# Fitting a minibinder to a helical face of a DJ-1/PfpI protein

The surface covered by this binder was mostly helical, with small and nonpolar side chains lying among charged ones and loops along one edge. It belonged to a DJ-1/PfpI domain-containing protein from Actinomycetes, and the binder was an 82-residue minibinder. Every structure and binding outcome described here was computed rather than measured.

Target sequence: MTRRISVVLFDGFELLDVCGPVELLSHVEGITLDFVGPEAGLVSSAQGLRVECGRSFRELSKEPIDILLVPGGPGTRTLVDDAPFLAWLTEAGARARLLASVCTGSALLAAAGLLEGYRATSNKAAFEWARTFGQTVAWQREARWVEDRDRWTSSGVAAGMDMTAALIASLCGAEARDRALAKAEYTATTDSDSDPFAAALPLP

Starting binder sequence: SILDEAEFIMENLANLLKDYEEDGKDQKVRRRLMRIFRKLIRAFERTAKNTDDQKVKKQLKKYIKIIKKALKQLEKEERESQ

Folding the sequences together gives this model.
Amino acid sequence: MTRRISVVLFDGFELLDVCGPVELLSHVEGITLDFVGPEAGLVSSAQGLRVECGRSFRELSKEPIDILLVPGGPGTRTLVDDAPFLAWLTEAGARARLLASVCTGSALLAAAGLLEGYRATSNKAAFEWARTFGQTVAWQREARWVEDRDRWTSSGVAAGMDMTAALIASLCGAEARDRALAKAEYTATTDSDSDPFAAALPLP
Amino acid sequence: SILDEAEFIMENLANLLKDYEEDGKDQKVRRRLMRIFRKLIRAFERTAKNTDDQKVKKQLKKYIKIIKKALKQLEKEERESQ
């Protein structure tokens, strides 16, 4: 009944991609949060706030993996080519029951081959870059988030909070979602198919 | 440590190869593994060159040899699939 969400941290992660979802999830009975990085210890967000990882990727890999939440951020620009990270993410993600990403985190999932044959999205500012990863990913430019089976991918930053509210409802029911939203005093957008920021992209 | 991290990477690679073989040696997976293996060889070579610890240097060279052998096999399978 308890679901474990392991939040993947790395230098240069987008602060609100992590902290927004974490705020909502922290209010849900039946969800346990876990923060994992290359090593146990401090990881620097792109904004300069440092967050402590309680466990390393190695420690996480020694046990069953429930849900992985992969944030985006400037750090993803180097991680998409980081072979040690991709080897870990590919292996761990193949064993996870569910993968969720925010922002350019979906580019990491795609680079690891974890979105092949799935519908997915990314933040709109980096969409053209993110969609270059993977081979058979059905990228949804207009979507604010996409739920496709055991893959949940959202657009940037605040969109991750909207996706997280929907994820809470899916895992724990609508009452758990509503309570978490009320505790955070957050009004979530409910339309996953249309991100108003998609119109800001320069493409046809 | 350097060796603990390298050992973890080698464990991940072994699992990825096992999955590739059990899942029917999919061409897209094979090509992704070949790219990862090439980059890891370079990373391990760089690390082995830059360390002063001879025990670490020796062990990384052994890992490099293992990765190179696996990569050569993947390359053979790629040629045979074309």
């Amino acid at each position: 009944m308890t679901r474990r969400i392991s939040v993947v941290l790395f230098d240069g992660f987008e602060l609100l991609d992590v902290c927004g979802p974490v705020e909502l999830l922290s209010h849900v009975e039946g969800i346990t949060l876990d923060f994992v990085g290359p090593e146990a210890g401090l990881v620097s967000s792109a904004q300069g706030l440092r967050v402590e990882c309680g466990r390393s990727f190695r420690e996480l890999s020694k046990e069953p993996i429930d849900i992985l939440l992969v944030p985006g951020g400037p750090g993803t620009r180097t991680l998409v080519d980081d072979a040690p990270f991709l080897a870990w993410l590919t292996e761990a993600g193949a064993r996870a029951r569910l993968l969720a990403s925010v922002c350019t985190g979906s580019a990491l999932l795609a680079a690891a081959g974890l979105l092949e044959g799935y519908r997915a999205t990314s933040n709109k500012a980096a969409f053209e870059w993110a969609r270059t990863f993977g081979q058979t990913v059905a990228w949804q430019r207009e979507a604010r988030w996409v739920e496709d089976r055991d893959r949940w991918t959202s657009s940037g930053v605040a969109a991750g909070m909207d996706m997280t509210a929907a994820l809470i409802a899916s895992l724990c029911g609508a009452e758990a979602r509503d309570r978490a939203l009320a505790k955070a005093e957050y009004t979530a957008t409910t339309d996953s198919d249309s991100d108003p920021f998609a119109a800001a992209l320069p493409l046809p | 440590s350097i060796l603990d991290e390298a050992e973890f990477i080698m464990e991940n690679l072994a699992n990825l190869l096992k999955d590739y073989e059990e899942d029917g040696k999919d061409q897209k997976v094979r090509r992704r593994l070949m790219r990862i293996f090439r980059k890891l060889i370079r990373a391990f070579e760089r690390t082995a060159k830059n360390t002063d610890d001879q025990k670490v240097k020796k062990q990384l060279k052994k890992y490099i040899k293992i990765i190179k052998k696996a990569l050569k096999q993947l390359e053979k399978e790629e040629r045979e699939s074309q």

At the outset, the binder's first helix placed F8 against the target's F57, R58, S61 and W88, and ran I9, N15 and L16 along the target helix bearing P84, A87, T90 and E91. Its second helix brought K39 and L40 to the target's A83, while K28 and R32 reached the target's loops at T136 and G113.

## The nonpolar contacts of the two helices

The first variant combined F8->Q and L16->Q. Binder F8 had occupied the target patch around F57 and W88, and L16 had rested on the target's A87, T90 and E91. The double-glutamine form of the binder was predicted to grip the target less tightly. It could not be placed reliably, probably because polar amides were poor substitutes for two hydrophobic contacts, although the loss could not be divided between the edits. The starting design was retained.

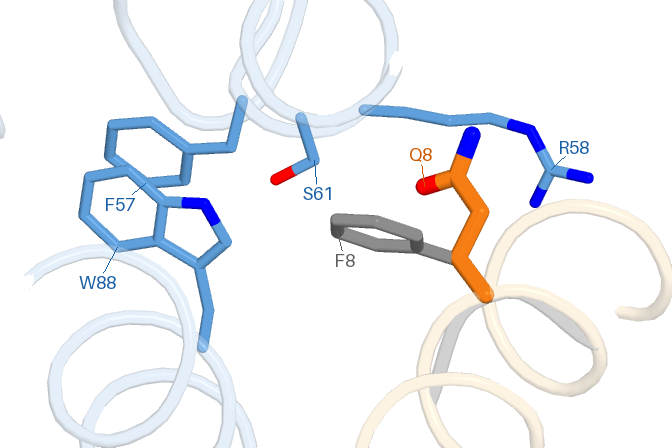
F8->Q beside target F57, R58, S61 and W88, with the variant laid onto the earlier design's pose, the old side chain gray, the new one orange and the target's residues blue. The close-ups each come from a single predicted structure, whose polar contacts are dashed; the text counts only contacts that most of the models share.

Next came A43->Y in the second helix, where alanine had made no consistent contact with the target. The result was a far tighter predicted binder than the starting design. The tyrosine lay against the target's P84. Aromatic rings pack well on proline, and this one likely bridged a gap that a methyl group could not. The edit was carried forward.

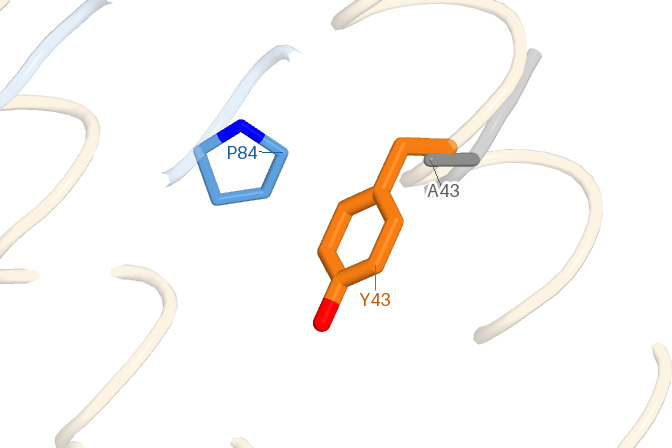
A43->Y beside target P84.

The edit F8->M replaced the ring that had sat among the target's F57, R58, S61 and W88. With methionine there, the binder was modelled to grip far worse, and no dependable bound arrangement emerged. Since methionine is also nonpolar, the site seemed to need the flat, rigid shape of phenylalanine as well as its hydrophobicity. F8 stayed.

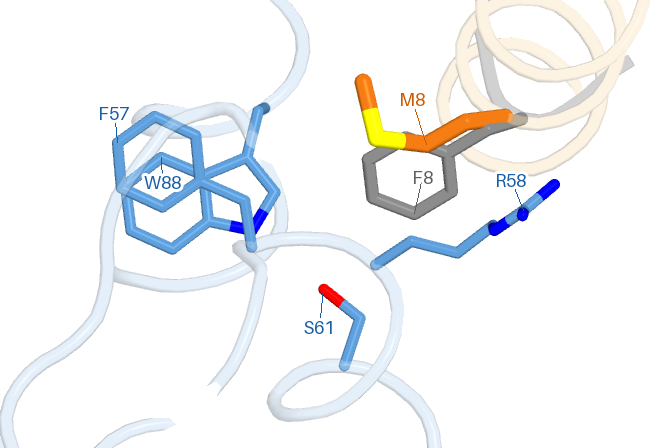
F8->M with target F57, R58, S61 and W88.

In the second helix, I36->L changed a residue that had only grazed the target's A83, A87 and T90. The leucine form was predicted to grip far more tightly and became the best design so far. L36 settled against the target's L86, A87 and T90. Elsewhere, binder E5, N12 and R32 gained contacts with target P84, E91 and T90, respectively, while binder E7 lost its salt bridge to target R58, and K28 and R32 left target T136 and A112. Moving the branch one carbon farther from the backbone probably let the helices seat together better.

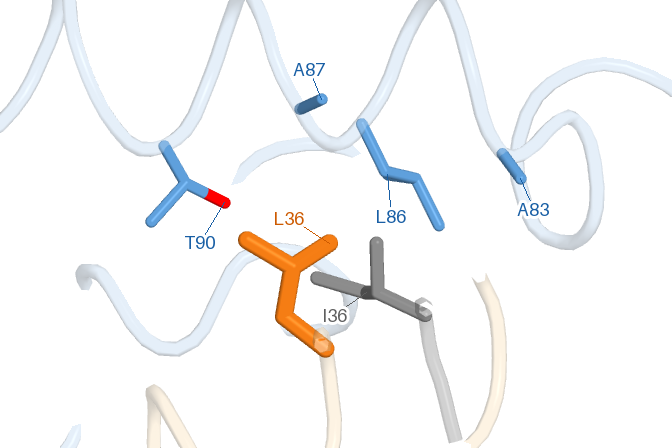
I36->L with target A83, L86, A87 and T90.

## The edge toward the target's loops

D19->I and K28->M were evaluated together. In the first helix, D19 had lacked a steady partner, and in the second, K28 had just brushed the target's E116. The resulting binder was tighter, by prediction, than the best design so far, and both edits were kept. I19 lightly touched the target's A94 and R95, and M28 lay against E116. Trading two charges for nonpolar surface may have improved packing at this edge, but neither edit was tested alone.

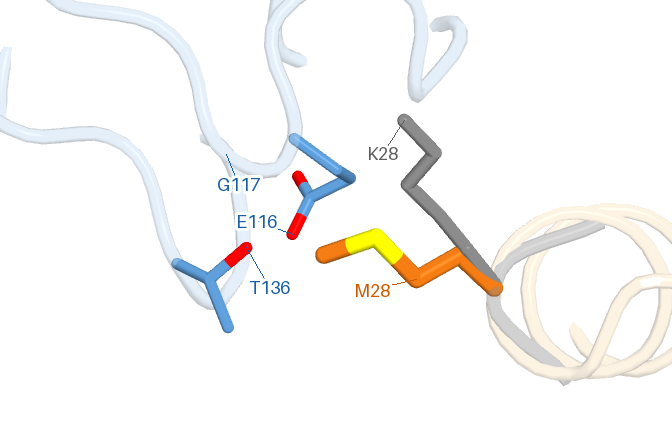
K28->M with target E116, G117 and T136.

Next door, V29->F enlarged a binder residue that had no regular contact with the target. With this edit, the predicted grip was about the same. The ring did reach the target's A94, but so peripheral a contact apparently added little, and valine remained.

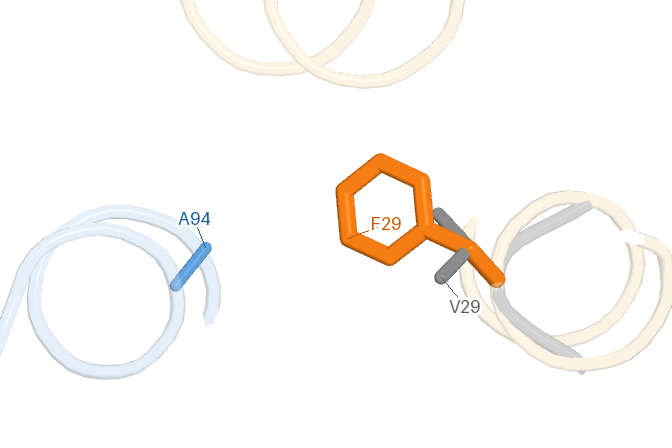
V29->F beside target A94.

## Along the target's central helix

The reversal L36->I removed the leucine that had covered the target's L86, A87 and T90. The isoleucine form was computed to grip far less tightly and was set aside. It still met A87 and T90 but missed L86, and binder N12 and L40 both lost contact with target A87. Because the two side chains are isomers, the difference pointed to shape, perhaps helped by leucine's greater preference for helices.

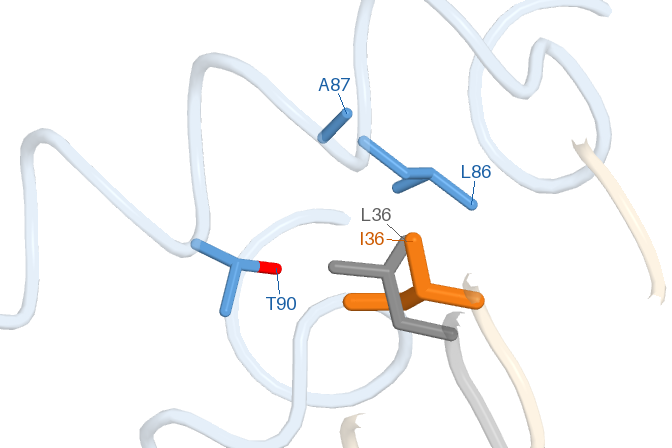
L36->I with target L86, A87 and T90.

Then Y43->V was evaluated, taking away a ring that by now rested on the target's A83 and P84. This gave a far looser predicted binder than the best design so far. Valine touched only P84. Binder M28 moved from target E116 to Q135, L36 exchanged target T90 for A83, and E5 left target P84 and approached the like charge of target E39. Valine, like alanine, was probably too short to support the interface as tyrosine did, and Y43 stayed.

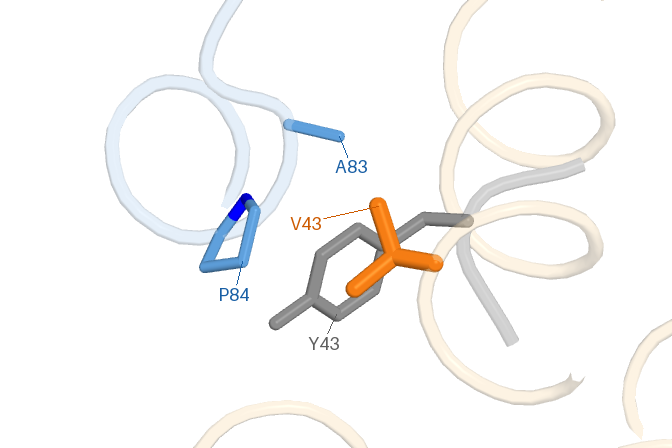
Y43->V with target A83 and P84.

In the first helix, L16->R put a charge where leucine had lain across the target's T90 and E91. With arginine, the binder was expected to grip far worse, and its position on the target became uncertain. Although E91 offered an opposite charge, the site appeared to favor compact nonpolar packing, which also fitted the earlier variant containing glutamine. Leucine was retained.

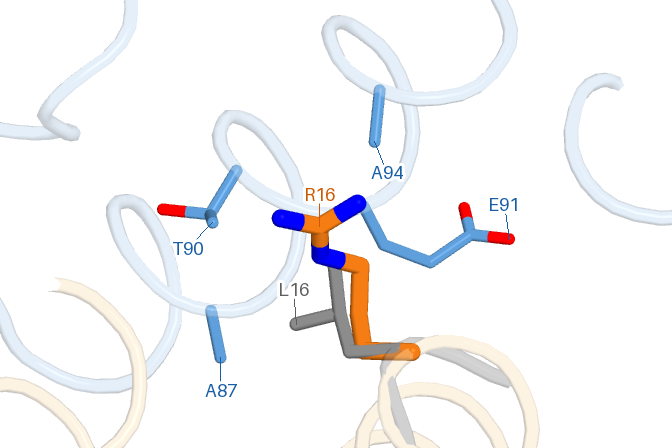
L16->R, laid onto the earlier design's pose, with target A87, T90, E91 and A94.

The edit I9->V trimmed one carbon from a first-helix residue touching the target's P84. The valine form was predicted to grip about as tightly. It kept the proline contact, suggesting that the extra carbon mattered little, and the best design so far kept I9.

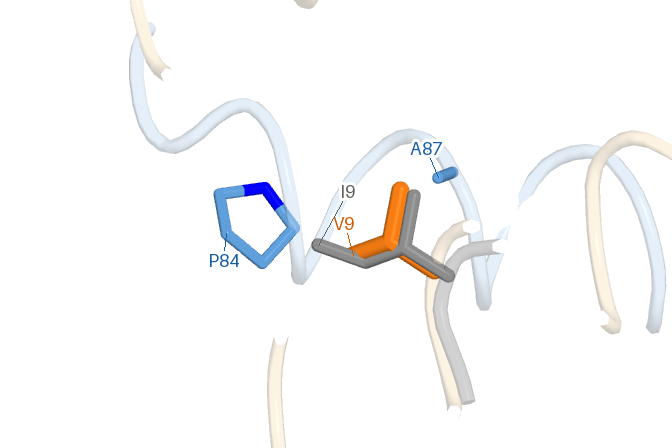
I9->V with target P84 and A87.

Another variant paired R35->F with L36->F in the second helix. R35 had leaned on the target's Q135, and L36 on its L86, A87 and T90. The resulting binder was modelled as far looser than the best design so far, and neither edit was kept. F35 found no steady partner, and F36 held only L86. Binder M28, R32 and K39 also lost their respective contacts with target E116, T90 and L86. A bulky ring at 36 may have wedged the surfaces apart, though removing R35 could also have contributed.

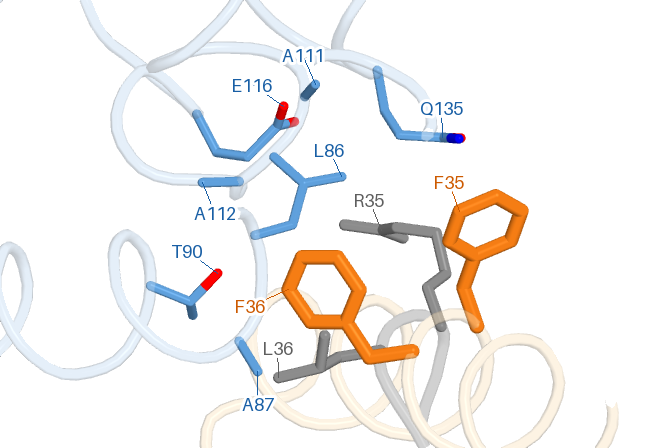
R35->F and L36->F with target residues including L86, A87, T90 and Q135.

One turn along, K39->T shortened a lysine that then lay against the target's A83 and L86. With threonine, the binder was predicted to grip about the same. T39 touched only A83, so neither the positive charge nor the longer reach seemed essential here. The lysine stayed.

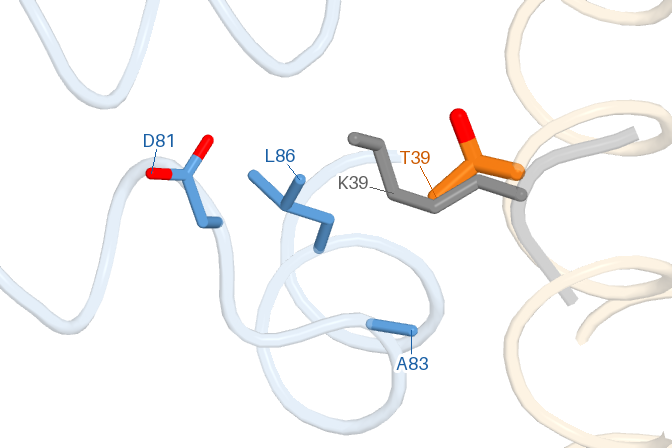
K39->T with target D81, A83 and L86.

The edit L36->R introduced a long, charged side chain where leucine had met the target's L86, A87 and T90. The arginine form was computed to grip far less tightly and was dropped. No convincing placement emerged, plausibly because this closely fitted, largely nonpolar patch could accommodate neither the length nor a buried charge.

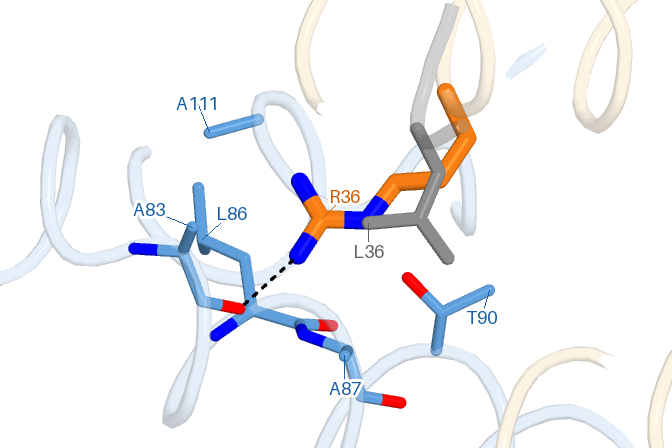
L36->R with target A83, L86, A87, T90 and A111.

## The flanks of the central helix

F8->Y and L16->Y were evaluated as a pair, altering the binder's contacts with the target patch around F57 and W88 and with target T90 and E91. The result was a far looser predicted binder than the best design so far, with no trustworthy pose to inspect. A buried hydroxyl at 8 or excess bulk at 16 could have been responsible, but the variant did not separate them. Neither edit went forward.

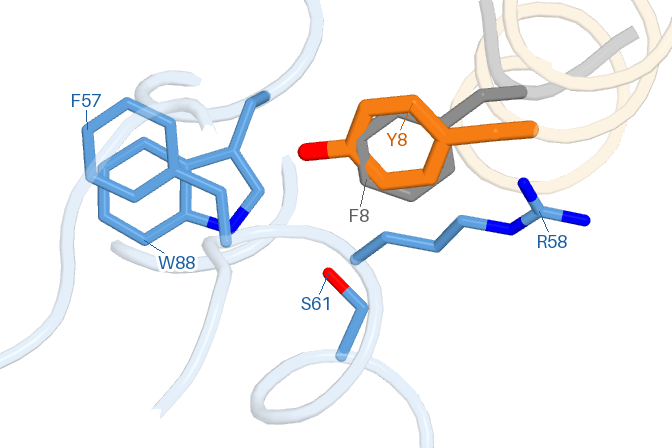
F8->Y with target F57, R58, S61 and W88.

In the second helix, R32->V removed an arginine that had touched the target's T90 and G113 and hydrogen-bonded to the backbone of G113. With valine, the binder was predicted to grip better, and the edit was kept. V32 only packed against G113, so the contacts alone did not explain the gain. Perhaps the hydrogen bond had not repaid the cost of immobilizing and partly desolvating an arginine.

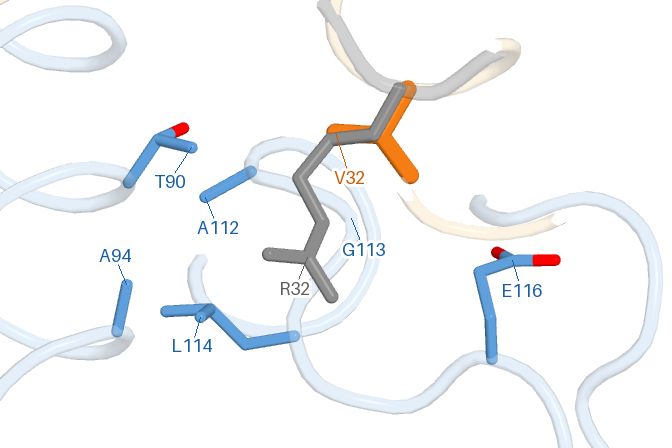
R32->V with target residues including T90, A112 and G113.

## The interface as a whole

The best design overall carried D19->I, K28->M, R32->V, I36->L and A43->Y. It was predicted to bind far more tightly than the start, with a confidently modelled interface.

Final binder sequence: SILDEAEFIMENLANLLKIYEEDGKDQMVRRVLMRLFRKLIRYFERTAKNTDDQKVKKQLKKYIKIIKKALKQLEKEERESQ

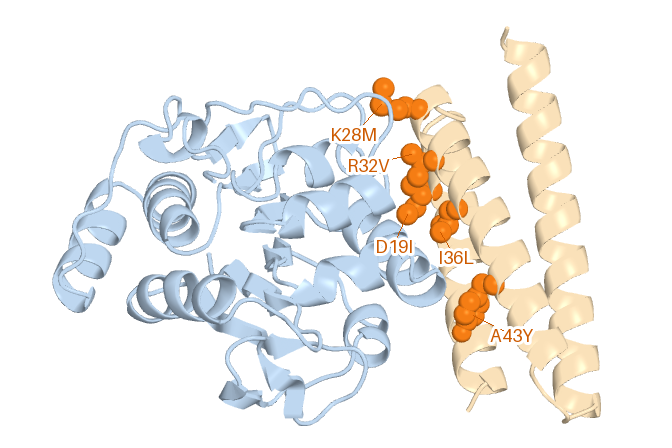
The final complex, with the target pale blue, the binder pale orange and the side chains that differ from the start shown as orange spheres.

The predictions favored an interface carried by four binder residues: phenylalanine at 8 against the target's F57 and W88, leucine at 16 across T90 and E91, leucine at 36 on L86, A87 and T90, and tyrosine at 43 over A83 and P84. Toward the target's loops they preferred valine to arginine at binder position 32, and the nonpolar pair I19 and M28 to the original charges. Binder positions 9, 29 and 39 each tolerated the one alternative tried.

They argued against arginine at 16 or 36, a small side chain at 43, and even the seemingly conservative methionine at 8 or isoleucine at 36. Paired glutamines or tyrosines at 8 and 16 were also disfavored, as were paired phenylalanines at 35 and 36. At the main contacts, predicted binding favored hydrophobic side chains whose length and branching matched the target's surface.